# Fitting a minibinder to a helical site on a monooxygenase

A tryptophan, with its broad, flat ring, marks one end of this site on a Pseudomonadota monooxygenase. From there, a largely hydrophobic helix leads toward two arginines.

Target sequence: MLLDPGPLTTPRASLRPLLAQLVFVHMFLGLAEGALAEARHYTLHEARPWFRSGVARAGDDPYILAHYGEFHVGLESVRLLARHAAALFDDAWRQGESLDADGRGRVALAVATAKVAASRHGLDVASRLFETTGARATHGALRLDRYWRNLRVQTLHDPVDYKLQDIGNWVLNAQAPAPSFYS

Starting binder, 67 residues: MKKDESFESAEEFLEDLKEYFKENGIPEEKISYLDFVSDFIKELFTFLDEKQLQDVADNIVDLFKQI

Predicted structure:
């Protein structure tokens, strides 16, 4: 098979894998937002307050409120990182052949950062939402666990640990992630 | 392993997604960028249900509107 050397041979050509990584980031975010929306609906309309909580609605339970606050903080952080990475990608793409390796490297770092955040916060929402809905929501007919399963599978295709290693190499050694099919 | 019929349904999803991009005003040149990730997009069809696919599609549309 004849491989096209263009995707990784110049800084501009090596942006193509980063577009794929941005698509992954947005998939993870979409799944997490969907999970949060379903969890919210269940919490407001189906969940019963813990009998020792002293409130009439699960949505007034201070521990459940704290969980939703944490979900929001995590997902908002991902949205902002994703928007920033996409803006850097767009700027780099518009530079065309004048894009240099440092410019490409800054996009790669932003994309890697967004992807780690999306992986971690997405899995956090998909797992911890059951703290807000209770055990009845784990029933197979509701299928709320599908978000965790999908995110768990998709986040293992590109190990977070090695993405973090790439980021750490920038933080300590000013070495940007090298072009590959994953960065 | 996956059957040809599953692959052909995933191909229809990719084409539906491209049409959804057109409906959202994304230029044809940018829609062609989906070809870089077409195998991944087709694979999503086999793992996600209709609601999840819609949520994911909306997020990817937002990305392509930005870039």
């Amino acid at each position: 098979m004849l491989l096209d050397p263009g995707p990784l041979t110049t800084p501009r050509a090596s942006l193509r894998p980063l577009l794929a990584q941005l698509v992954f980031v947005h998939m993870f975010l979409g799944l997490a937002e969907g999970a949060l929306a379903e969890a919210r609906h269940y919490t407001l309309h189906e969940a019963r307050p813990w009998f020792r909580s002293g409130v009439a609605r699960a949505g007034d339970d201070p521990y459940i409120l704290a969980h939703y606050g944490e979900f929001h903080v995590g997902l908002e952080s991902v949205r902002l990182l994703a928007r920033h990475a996409a803006a850097l990608f767009d700027d780099a793409w518009r530079q065309g052949e004048s894009l240099d390796a440092d410019g490409r490297g800054r996009v790669a770092l932003a994309v890697a950062t967004a992807k780690v955040a999306a992986s971690r916060h997405g899995l956090d929402v998909a797992s911890r939402l059951f703290e807000t809905t209770g055990a009845r929501a784990t029933h197979g007919a509701l299928r709320l666990d599908r978000y965790w399963r999908n995110l768990r599978v998709q986040t293992l295709h590109d190990p977070v640990d090695y993405k973090l290693q790439d980021i750490g190499n920038w933080v300590l050694n000013a070495q940007a992630p090298a072009p590959s099919f994953y960065s | 392993m996956k059957k040809d019929e599953s692959f052909e349904s995933a191909e229809e999803f990719l084409e539906d997604l491209k049409e959804y991009f057109k409906e959202n005003g994304i230029p044809e040149e940018k829609i062609s960028y989906l070809d870089f990730v077409s195998d991944f997009i087709k694979e999503l069809f086999t793992f996600l249900d209709e609601k999840q696919l819609q949520d994911v599609a909306d997020n990817i549309v937002d990305l392509f509107k930005q870039i």

The binder's second and third helices lie along the target's L19, V23, M27 and L31, with the tryptophan, W93, at one end and R143 and R146 at the other. All structures and binding outcomes here are computer predictions, not measurements. Each variant mutates the parent sequence, meaning the best binder so far.

## F to V at position 40, I to V at positions 60 and 67

As modeled, these mutations impair binding. Each shrinks a hydrophobic side chain. Binder position 40 keeps the target's F24 but loses V23 and M27, position 60 only grazes V23, and position 67 loses D90. Valine probably leaves gaps.

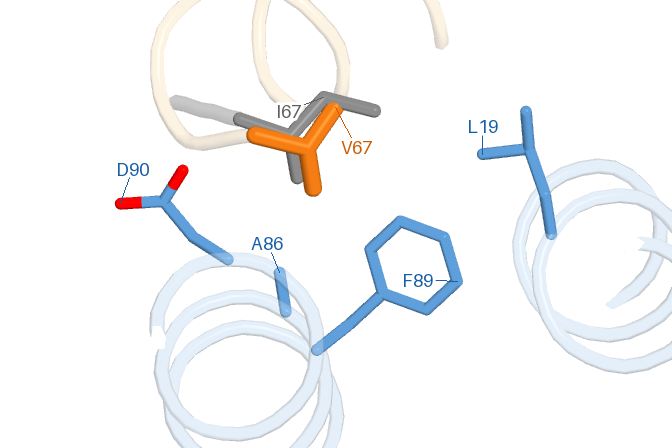
I to V at position 67 near L19, A86, F89 and D90, with the old side chain gray, the new one orange and target residues blue. Dashes in these pictures mark polar contacts in a single prediction; the text counts only contacts that most of the models share.

## N to Q at position 59, I to L at position 60, Q to N at position 66

Applied to the parent sequence, this trio is predicted to favor binding, and all three carry forward. On helix 3, the longer Q59 gives up a hydrogen bond to the target's E33 but adds L29 to its H26 and G30 contacts. Binder L60 still covers V23, while N66 loses a hydrogen bond to the target's R83 backbone. Better packing may outweigh the lost bonds.

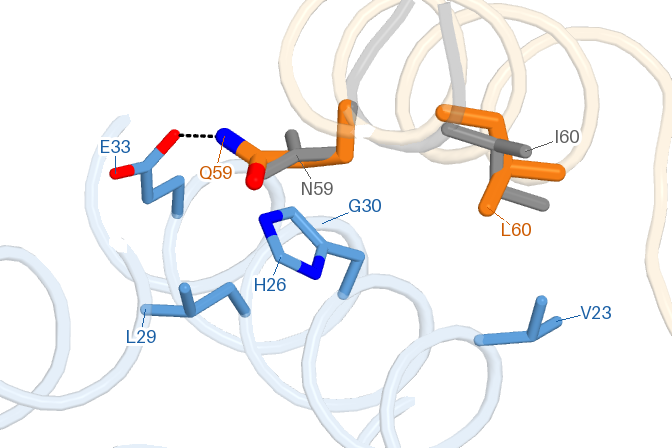
N to Q at position 59 and I to L at position 60, with target V23, H26, L29, G30 and E33.

## F to Y at position 47, L to M at position 60, D to F at position 62

By the model's reckoning, this variant binds more weakly than its parent. Binder Y47 gains a hydrogen bond to the target's Q154 and F62 settles against H26, but M60 hardly reaches V23. Those additions may not repay the looser hydrophobic fit.

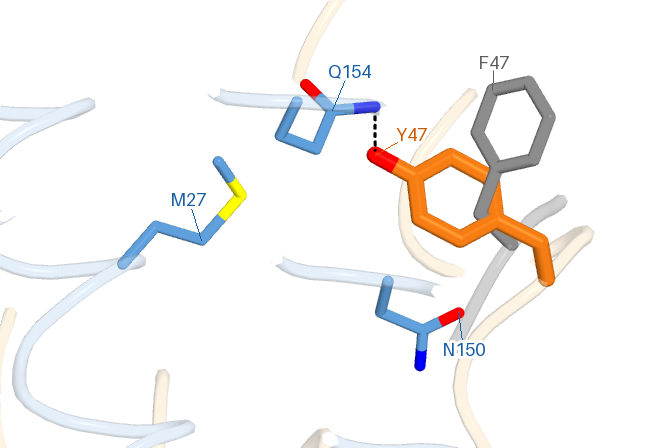
F to Y at position 47, with target M27, N150 and Q154.

## F to Y at position 40, Q to D at position 59, I to Y at position 67

This variant is predicted to lower affinity sharply, and the model cannot place it reliably. In the parent, binder F40 covers the target's V23, F24 and M27, Q59 lies along H26, and I67 meets A86 and F89. Added polarity or bulk could disturb any of these.

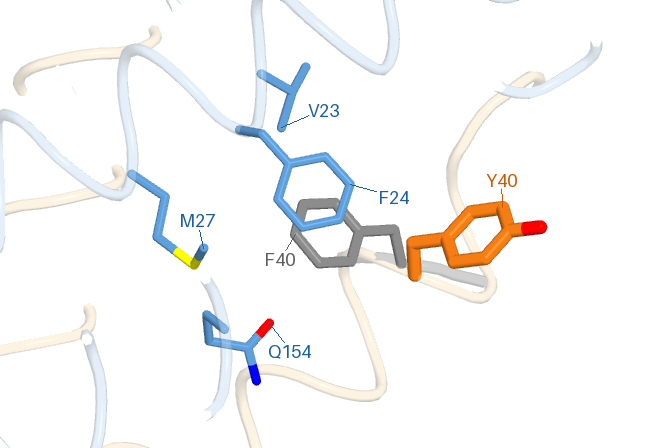
F to Y at position 40, overlaid on the earlier pose, with target V23, F24, M27 and Q154.

## Y to F at position 33, L to K at position 44, F to A at position 47

In the model, these mutations greatly impair binding and leave no trustworthy pose. Binder position 33 loses the hydroxyl that bonded to the target's W93, and position 47 loses a ring that skimmed Q154. Lysine also puts a charge where L44 met the target's M27, a plausible cost.

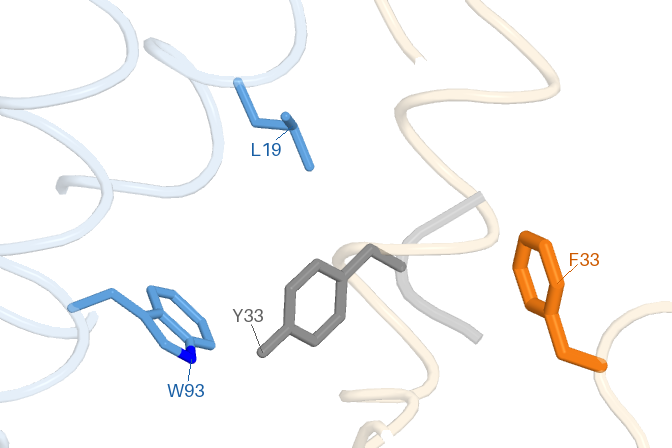
Y to F at position 33, overlaid on the earlier pose, with target L19 and W93.

## F to Y at position 36, L to R at position 44, L to F at position 63

Together, these mutations are predicted to disfavor binding. The binder docks differently: position 36 moves from the target's R16 to M27, G30 and L31, and position 63 leaves L22, V23 and H26 for F24 and Q154. Binder R44 abandons M27 for a salt bridge with D90, again suggesting that charge suits its original spot poorly.

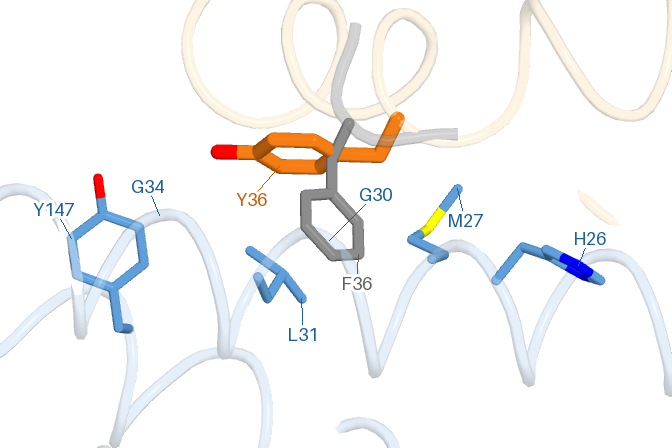
F to Y at position 36, with the old binder overlaid on the new pose, near target M27, G30 and L31.

## F to W at position 36, Q to W at position 52, L to R at position 63

The model rates this a far weaker binder, with no dependable pose. Tryptophan replaces binder F36, beside the target's R16, and Q52, which hydrogen-bonded to N150. Arginine brings charge to the target's L22 and V23. Crowding and buried charge are both possible causes.

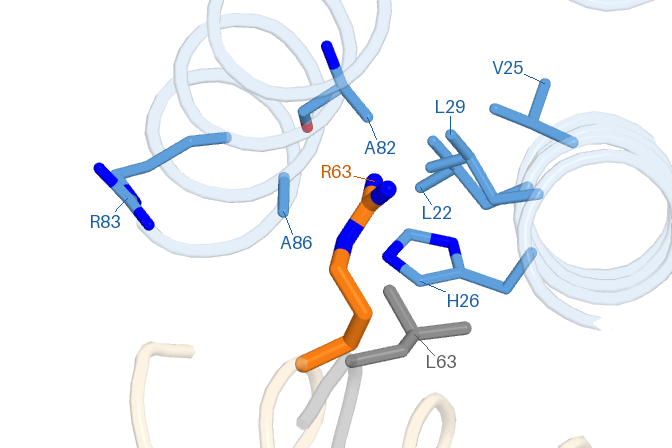
L to R at position 63, overlaid on the earlier pose, near target L22, H26 and A86.

## Y to H at position 33, F to Y at position 36, D to E at position 49

The prediction for this variant is lower affinity. Binder H33 touches the target's W93 without the old hydrogen bond, while Y36 adds L19 and W93. Binder E49 keeps both arginine salt bridges, but nearby K51 loses its hydrogen bond to the target's Y147, which may contribute.

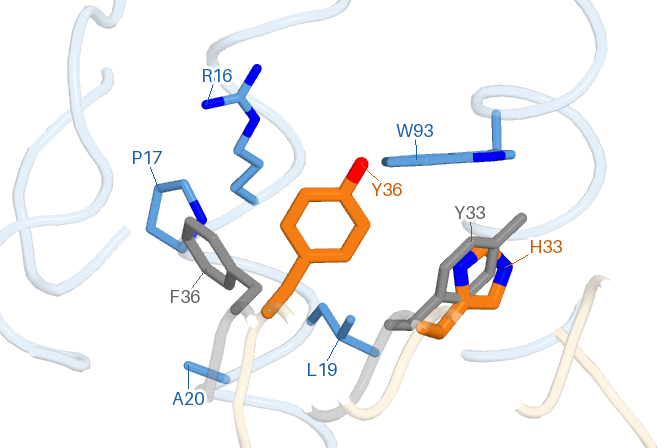
F to Y at position 36 and Y to H at position 33, near target R16, L19 and W93.

## F to Y at position 36, Q to F at position 52, I to R at position 67

These mutations appear, in the model, to impair binding severely. Binder F52 keeps glutamine's neighbors but cannot hydrogen-bond to the target's N150, and R67 loses the hydrophobic F89. Elsewhere, binder V37 and F40 slip off V23 and M27, respectively. New backbone hydrogen bonds at positions 36 and 67 seem not to compensate.

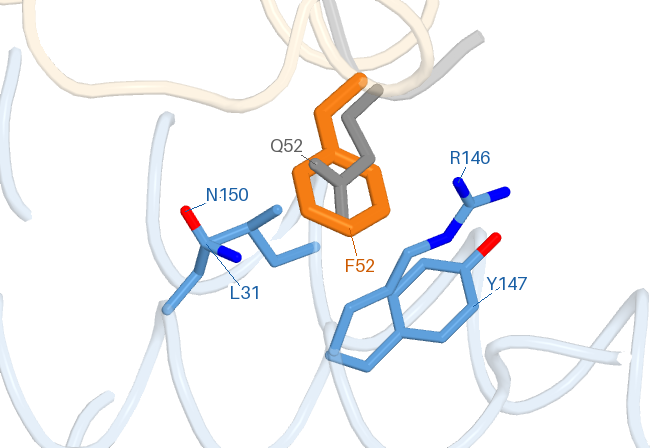
Q to F at position 52, with target L31, R146, Y147 and N150.

## Q to M at position 59, D to P at position 62, I to T at position 67

Applied to the parent, this set is predicted to disfavor binding strongly. Binder M59 adds contact with the target's E33, but the small, polar T67 trades A86 and F89 for D90. Proline, replacing a residue that just brushed the target's H26, may also distort helix 3.

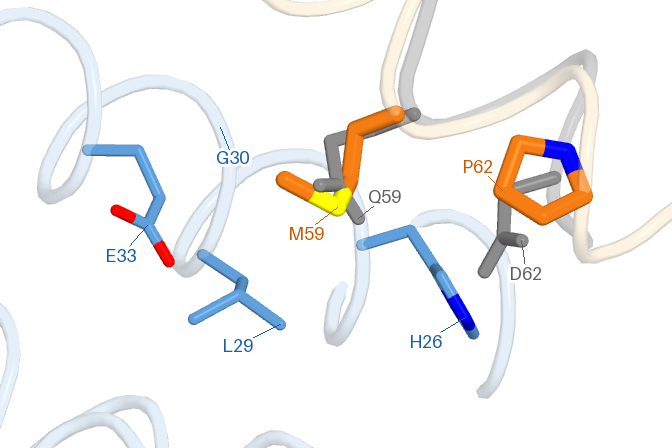
Q to M at position 59 and D to P at position 62, with target H26, L29, G30 and E33.

## F to L at position 36, L to F at position 44, D to E at position 49

By the model's estimate, this variant is weaker than its parent. Binder L36 swaps the target's R16 for L19. Binder F44 spreads from M27 onto F24, F28 and Q154, while F40 loses V23 and M27. With E49, the salt bridges survive, but the binder's K51 again loses its bond to Y147.

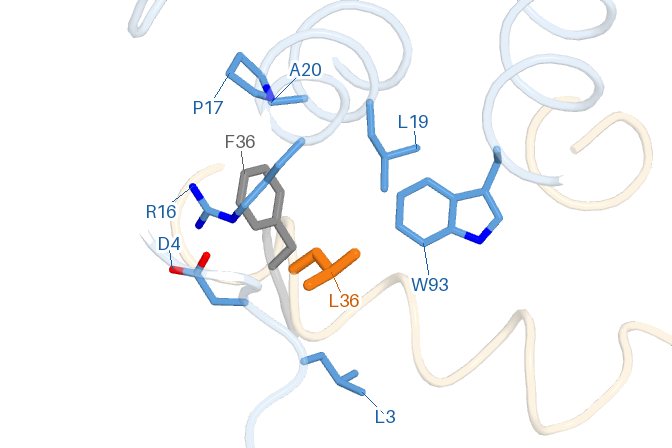
F to L at position 36, near target R16, L19 and W93.

## Y to L at position 33, L to F at position 44, F to I at position 45

This variant is predicted to enhance affinity and becomes the parent sequence. Binder L33 rests on the target's W93 without a hydrogen bond, and position 45 stays off the interface. Binder F44 reaches beyond M27 to F24, F28, L31 and Q154, a patch well suited to an aromatic ring. That may help, though F44 also appeared in the preceding, losing variant.

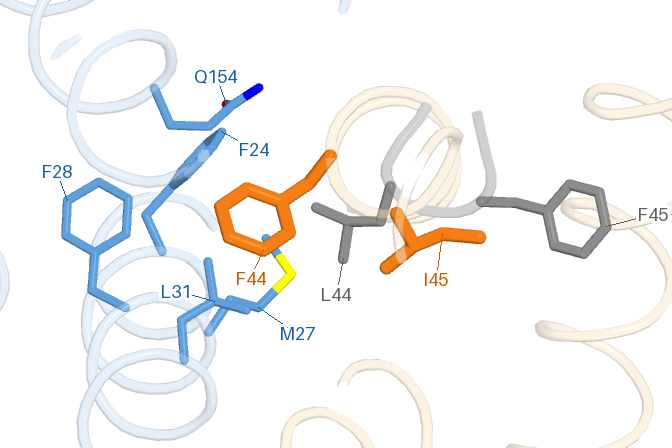
L to F at position 44 and F to I at position 45, with target F24, M27, F28, L31 and Q154.

## L to G at position 33, E to I at position 43, L to F at position 63

The modeled effect is a large loss of binding. Binder G33 gives up the target's W93 and may loosen helix 2, while position 43 loses a faint touch on Q154. Binder F63 gains L19 and A86 but leaves V23, and Q59 loses its hydrogen bonds to the target's H26.

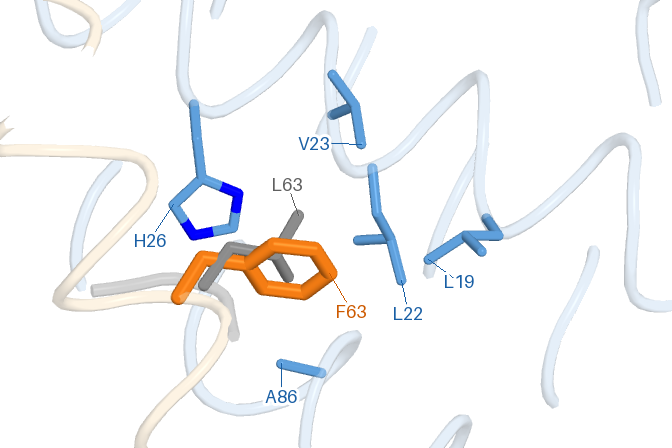
L to F at position 63, with target L19, L22, V23, H26 and A86.

## F to L at positions 21 and 36, D to A at position 55

This combination is predicted to be roughly binding-neutral, so the parent stays. Binder position 21, on helix 1, has no lasting target contact. Binder L36 keeps the target's R16 and L19 but loses W93, and A55 lies against G30 as aspartate did, suggesting that its charge is dispensable.

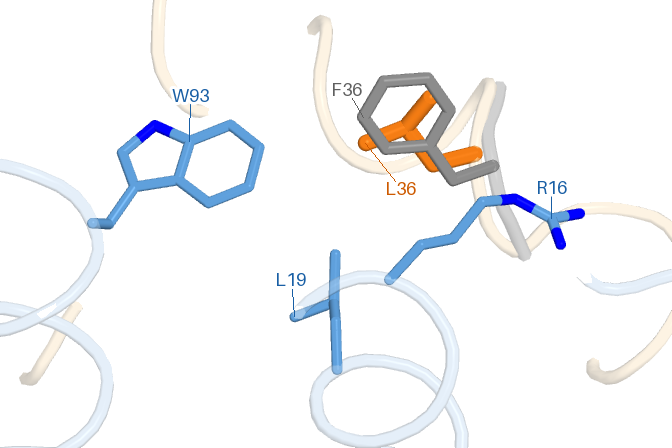
F to L at position 36, with target R16, L19 and W93.

## F to L at position 36, F to Y at position 40, D to A at position 55

The model judges this variant about as good as its parent, which is retained. Binder L36 keeps only the target's L19, and A55 still meets G30. Binder Y40 holds A20 and F24 and adds a hydrogen bond to the target's L3 backbone. Tyrosine seems tolerable here, despite its part in an earlier, far weaker variant.

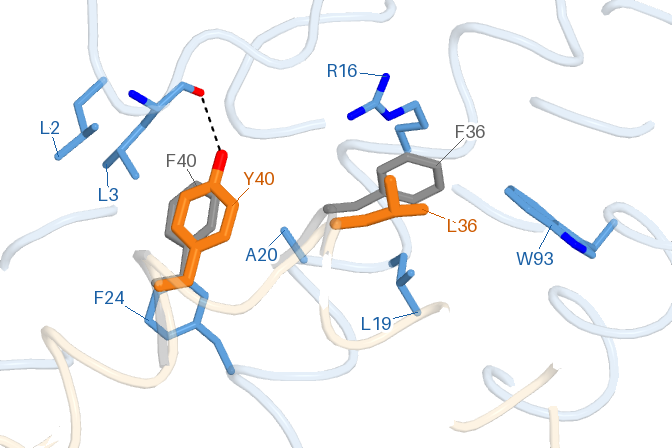
F to Y at position 40 and F to L at position 36, near target L3, L19, A20 and F24.

## What this target wants

The best design carries L33, F44, I45, Q59, L60 and N66, and is predicted to bind far better than the start, with a confidently modeled interface.

Final sequence: MKKDESFESAEEFLEDLKEYFKENGIPEEKISLLDFVSDFIKEFITFLDEKQLQDVADQLVDLFKNI

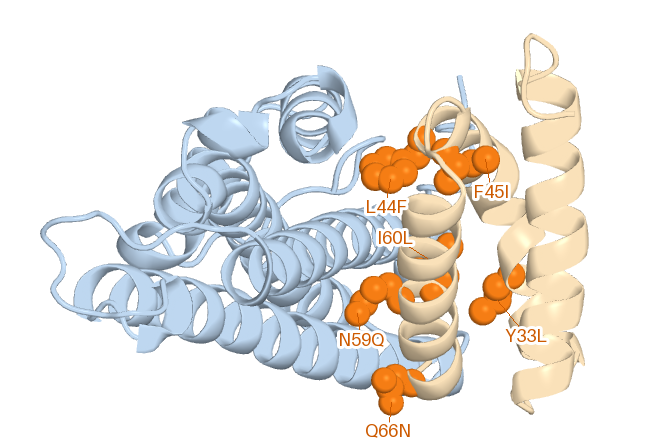
The final complex, with the target pale blue, the binder pale orange and mutated side chains as orange spheres.

Because mutations came in groups, individual preferences are inferences. The predictions favor continuous hydrophobic cover from helix 2: binder L33 and F36 at the target's W93, V37 and I41 at V23, and aromatic rings at positions 40 and 44 around F24. On helix 3 and just beyond, they favor binder L60 and L63 over the target's V23, and I67 against F89.

At the polar edge, they favor binder D49 facing the target's R143 and R146, K51 and Q52 beside Y147, and Q59 along H26. Substitutions to avoid, judging by the weaker predicted variants, include charge at binder positions 44, 63 or 67, aromatics at 52 or 63, glutamate at 49, and glycine or proline within the contacting helices.